# Designing a nanobody against a dienelactone hydrolase domain-containing protein

The target, a dienelactone hydrolase domain-containing protein from Pseudomonadota: MATVILFHSILGLRALERDAAARLRAMGHDVVTPDLFDGQTAASIDEGFALRDRIGWRKLSERAEASVVGQPASAVLGGFSFGAAIASFLWAKRPETSGVLLLHSIVEIPVNARDDVPVQLHLADPDIYEPAEDVAAWRAVAERSPIALEAFSYPGVGHLYTDAALPDYDAEAARLTWGRVERFLGAL

The starting nanobody, numbered sequentially along its chain: QVQLVESGGGLVQAGGSLRLSCAASGSTSSISFMGWYRQAPGKQRDFLAVISSQGGTNYADSVKGRFTISRDNAKNTAYLQMNSLKVEDTAVYYCAARDAVNWLTDYWGQGTQVTVSS

All structures and binding effects described here are computer predictions, not measurements.

## CDR3 and the CDR2 turn

Is the design with R98I and N102S predicted to bind more tightly or more loosely than the starting nanobody?

Far more loosely. In the starting binder's CDR3, Arg98 forms a salt bridge with the target's Asp134 and a hydrogen bond to its Tyr129 backbone, while Asn102 hydrogen-bonds to the target's Arg52. The edited design finds no reliable pose. Isoleucine cannot supply arginine's charge, a plausible cause, but the two edits cannot be judged separately here.

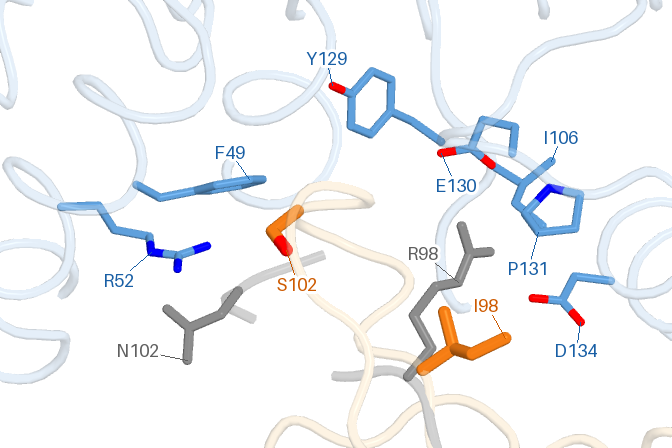
R98I and N102S overlaid on the earlier pose near Arg52, Tyr129 and Asp134, with old side chains gray, new ones orange and target residues blue. The close-ups each come from a single predicted structure, whose polar contacts are dashed; the text follows the consensus of the predictions, so the two can differ.

Does G56S enhance predicted binding to the target?

No, it reduces it sharply. Gly56 in CDR2 grazes the target's helical residues Ala137, Ala140 and Val141, and with serine the model cannot place the binder confidently. There may be no room for a side chain, or the turn may need a backbone shape that glycine adopts most easily.

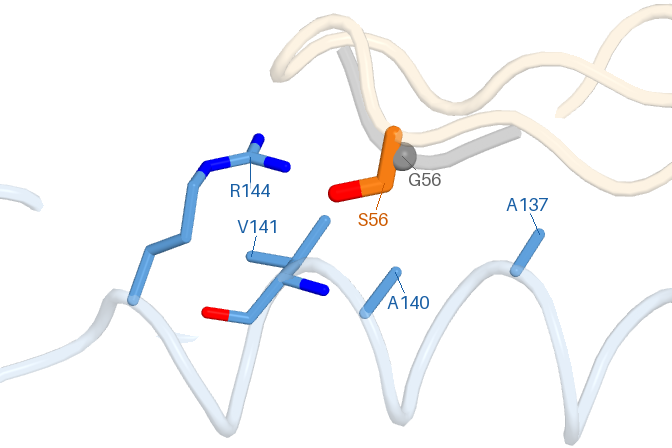
G56S overlaid on the earlier pose beside the target's Ala137, Ala140, Val141 and Arg144.

Following A100Y, how does the binder compare with the starting design?

It is predicted to bind better, and the edit is kept. Ala100 in CDR3 only brushes the target's Ala85, whereas Tyr100 packs against the target's Ile106 and hydrogen-bonds to its Asp134. A ring tipped with a hydroxyl seems well suited to a spot where a hydrophobic side chain neighbors an acidic one.

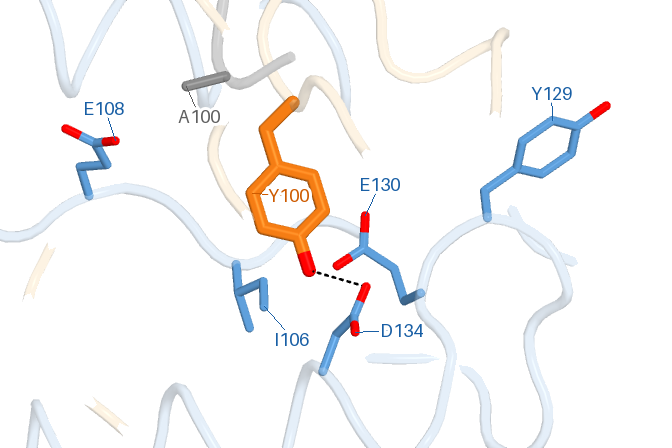
A100Y among the target's Ile106, Glu108 and Asp134.

Does G55Y leave the target more firmly bound than the best design so far does?

No, much less firmly, according to the prediction. Gly55 in CDR2 makes only glancing contact with the target's Val141 and Arg144, and the tyrosine design has no dependable pose. A broad, rigid ring may be hard to fit beside this helix.

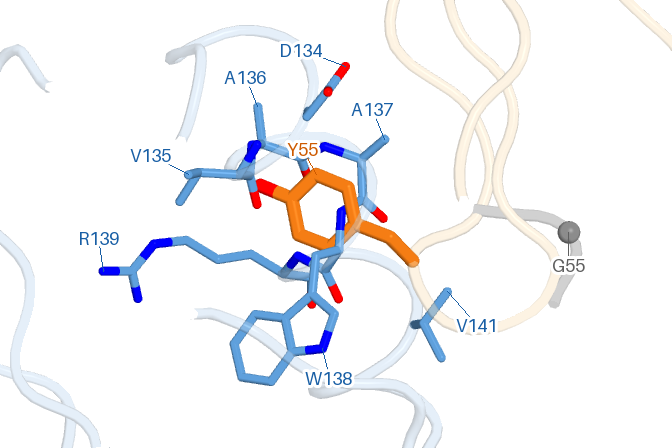
G55Y overlaid on the earlier pose along the target's helix, including Ala137, Trp138 and Val141.

Is Q54G expected to raise or lower affinity relative to the best design so far?

It is expected to lower it. Gln54 in CDR2 lies against the target's Glu108 and Val141 and hydrogen-bonds to its Ile109 backbone. With glycine the binder shifts, and position 54 instead makes a backbone hydrogen bond to the target's Glu133. The binder's Asn58, Arg98 and Leu104 lose their packing with Ala137, Pro131 and Phe49 respectively, suggesting that glutamine helps hold the whole pose.

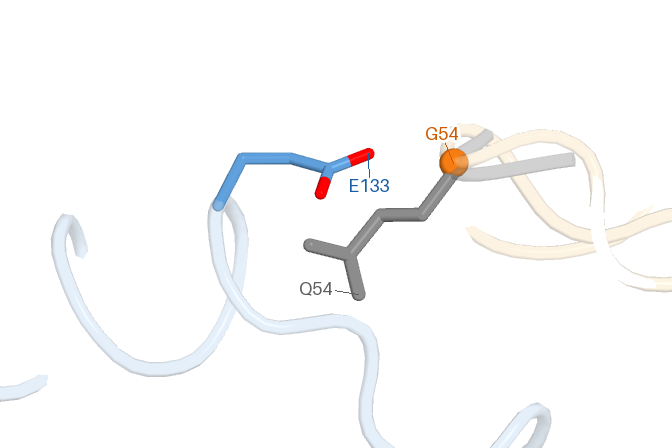
Q54G near the target's Glu133, with the old binder overlaid on the new pose.

## Around the target's Trp57 and Asp134

Compared with the best design so far, is the N102R design a tighter or a looser binder?

Tighter, in the model, so Arg102 joins Tyr100. This CDR3 position trades a hydrogen bond to the target's Arg52 for packing against its Trp57, and arginine's long chain and flat, charged tip suit an aromatic ring. The binder's Tyr100 and Val101 also gain packing with the target's Asp134 and Glu108, though its Trp103 loses contact with Tyr129.

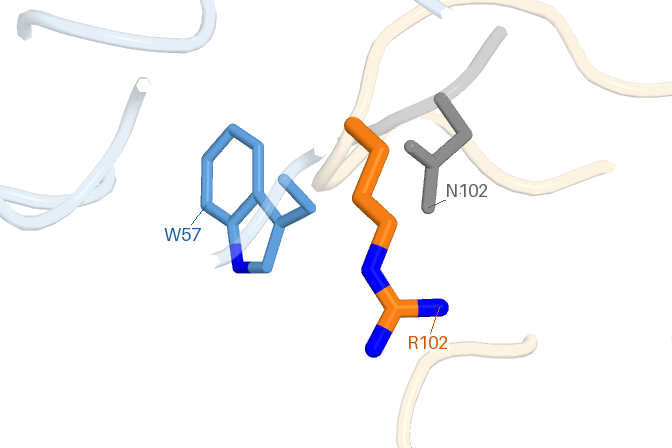
N102R beside the target's Trp57, with the old binder overlaid on the new pose.

Does F33K improve predicted binding over the best design so far?

No, it weakens it greatly. Phe33 in CDR1 rests on the target's Ile106, Asp134 and Ala137, and the lysine design yields no trustworthy pose. Although lysine could in principle pair with Asp134, this spot appears to need a broad hydrophobic surface more than another charge.

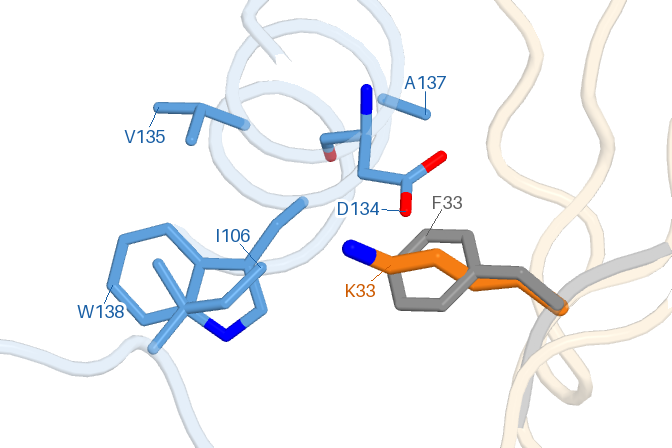
F33K overlaid on the earlier pose near the target's Ile106, Asp134, Ala137 and Trp138.

After R98M, how does the binder compare with the best design so far?

It is predicted to bind far worse. Arg98 in CDR3 packs against the target's Pro131 and forms the salt bridge with Asp134; with methionine, no convincing pose emerges. Methionine is long and flexible but uncharged, so this result, like the earlier design containing R98I, points to a need for arginine's charged tip.

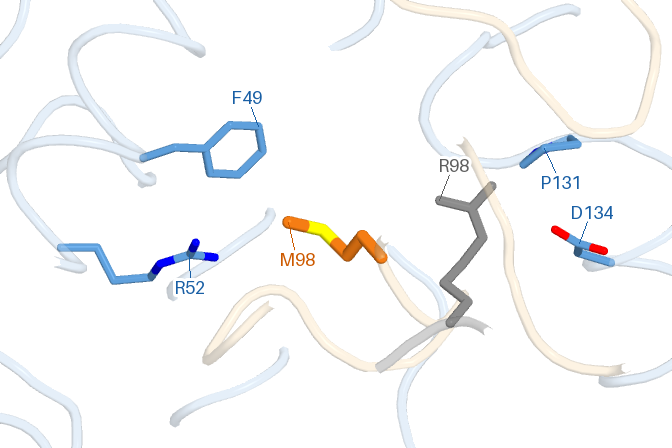
R98M with the target's Phe49, Arg52, Pro131 and Asp134.

Would R102G hold the target more firmly than the best design so far?

No, the modelled hold is weaker. The packing of the binder's Arg102 on the target's Trp57 gives way to a backbone hydrogen bond from glycine to the target's Arg52. The binder's Tyr100 also loses its contacts with Asp134, and its Ser32 a hydrogen bond to Glu108. Arginine may therefore steady the surrounding interface as well as cover Trp57.

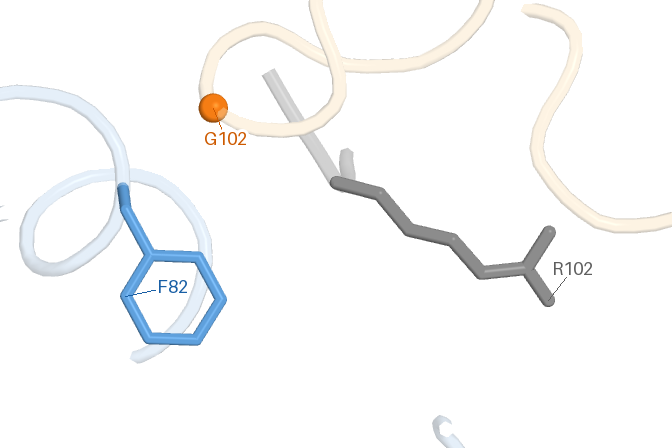
R102G with the target's Phe82, the old binder overlaid on the new pose.

## CDR2 at the target's helix, CDR3 at its loops

Is G55S expected to strengthen or weaken binding relative to the best design so far?

Neither: predicted binding is about the same, and Gly55 stays. Glycine skims the target's Val141 and Arg144, while serine skims only Arg144. Unlike tyrosine, a small polar side chain seems to fit this part of CDR2 without adding anything useful.

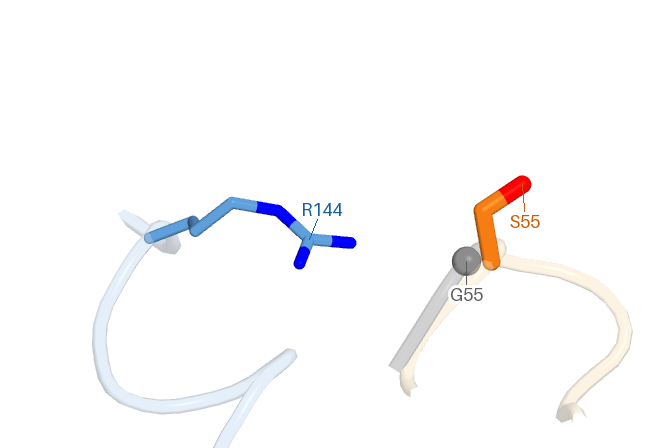
G55S next to the target's Arg144.

Next to the best design so far, does the Y100F design bind more tightly or more loosely?

More loosely, by prediction. The binder's Tyr100 packs against the target's Ile106 and Asp134 and hydrogen-bonds to the latter. Phenylalanine lacks the hydroxyl and settles against the target's Val107 and Glu108 instead. The binder's Ser32 and Val101 lose their contacts with Glu108, and its Arg102 leaves Trp57. The hydroxyl probably fixes where the ring sits.

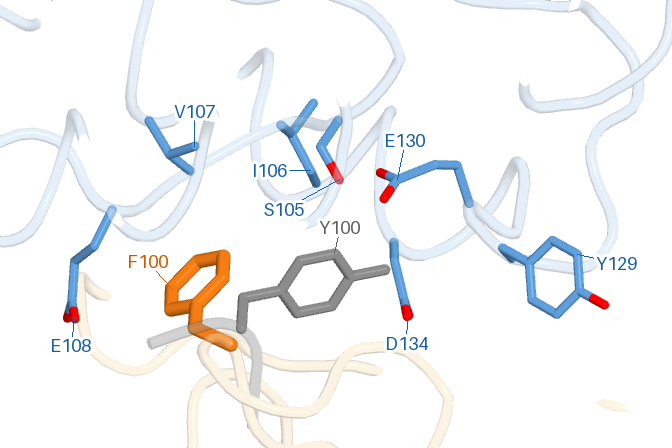
Y100F among the target's Ile106, Val107, Glu108 and Asp134.

Do G56S and R102N together enhance predicted binding over the best design so far?

No, they reduce it greatly. The binder's Gly56 lay lightly against the helix from Ala137 to Arg144 and its Arg102 against Trp57, but the pose shifts and neither replacement keeps a steady target contact. The binder's Trp103 regains Tyr129, while Ser32 and Tyr100 lose their hydrogen bonds to Glu108 and Asp134, and Arg98 leaves Pro131. Both edits may contribute, since Ser56 and Asn102 each fared worse in earlier comparisons.

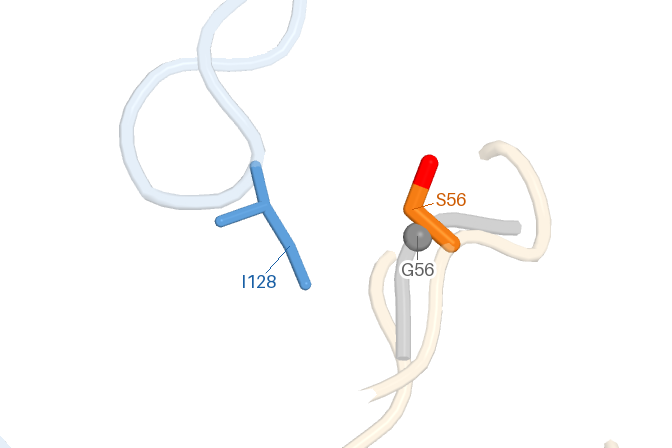
G56S with the target's Ile128, the old binder overlaid on the new pose.

With G55Q and L104M, how does the binder compare with the best design so far?

It is predicted to bind better, and both edits are carried forward. In CDR2, Gln55 only brushes the target's Arg144, much as glycine did. In CDR3, Leu104 packed against the target's Phe49 and Tyr129, yet Met104 has no stable contact. These changes do not explain the gain, which may come from the binder's Phe33 now reaching Trp138 and its Trp103 reaching Tyr129. Neither edit can be credited alone.

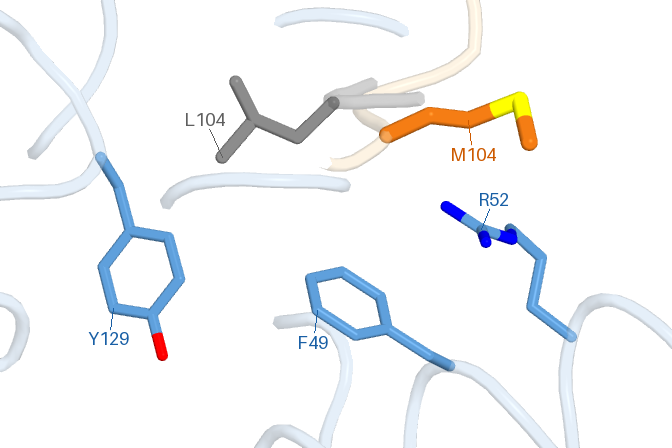
L104M near the target's Phe49, Arg52 and Tyr129.

Does Y100A leave the target more firmly bound than the best design so far does?

No, less firmly in the model. Alanine gives up the contacts of the binder's Tyr100 with the target's Ile106 and Asp134 and makes no lasting ones of its own. The binder's Gln54 gains packing with Glu108, but its Ser32 loses a hydrogen bond there and its Phe33 leaves Ala137 and Trp138. Tyrosine thus appears to support CDR1 too.

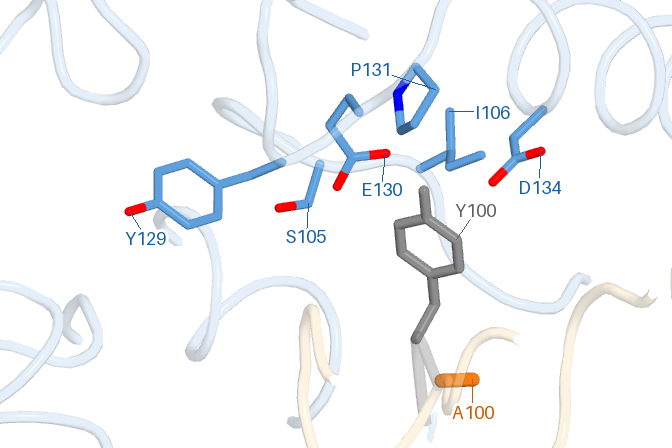
Y100A near the target's Ile106, Tyr129 and Asp134.

Is G56D expected to increase or decrease affinity relative to the best design so far?

A large decrease is expected. The binder's Gly56 lightly touches the target's Ala137, Ala140, Val141 and Arg144, and the aspartate design has no credible pose, despite the nearby positive charge. As with serine, crowding or strain in the turn is a likely reason.

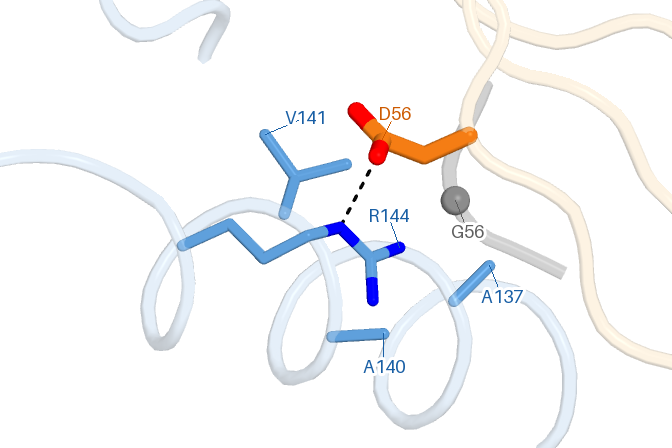
G56D overlaid on the earlier pose beside the target's Ala137, Ala140, Val141 and Arg144.

## What this target wants from a binder

The best design overall carries G55Q, A100Y, N102R and L104M. It has a confidently modelled interface and is predicted to bind far better than the starting nanobody.

Its sequence is: QVQLVESGGGLVQAGGSLRLSCAASGSTSSISFMGWYRQAPGKQRDFLAVISSQQGTNYADSVKGRFTISRDNAKNTAYLQMNSLKVEDTAVYYCAARDYVRWMTDYWGQGTQVTVSS

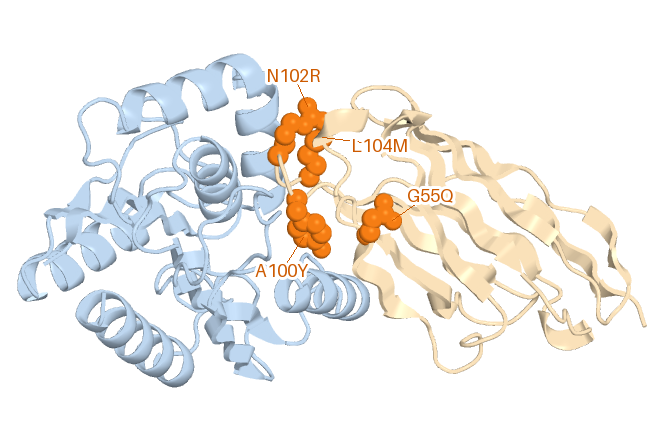
The final complex, with the target pale blue, the binder pale orange and the side chains that differ from the start as orange spheres.

The predictions favor a binder that surrounds the target's Asp134: Arg98 supplies a salt bridge, Tyr100 a hydrogen bond, and Phe33 a ring that, like Tyr100's, also covers Ile106. They favor a long arginine at binder position 102, against the target's Trp57, and glutamine at 54, reaching the target's Ile109 backbone. Gln55 and Met104 are supported only as a pair.

Other binder contacts were never tested by an edit. Trp103 nestles among target residues including Phe49, Phe82, Tyr129 and His159; Ser32 and Ser53 hydrogen-bond to Glu108; and Tyr37, Phe47 and Val50 gather around Glu133.

The predictions argue for keeping the binder's Gly56, where both serine and aspartate cost a great deal. They also argue against an uncharged residue at 98, lysine at 33, a bulky ring at 55, removing the hydroxyl at 100, and shortening the side chain at 54 or 102.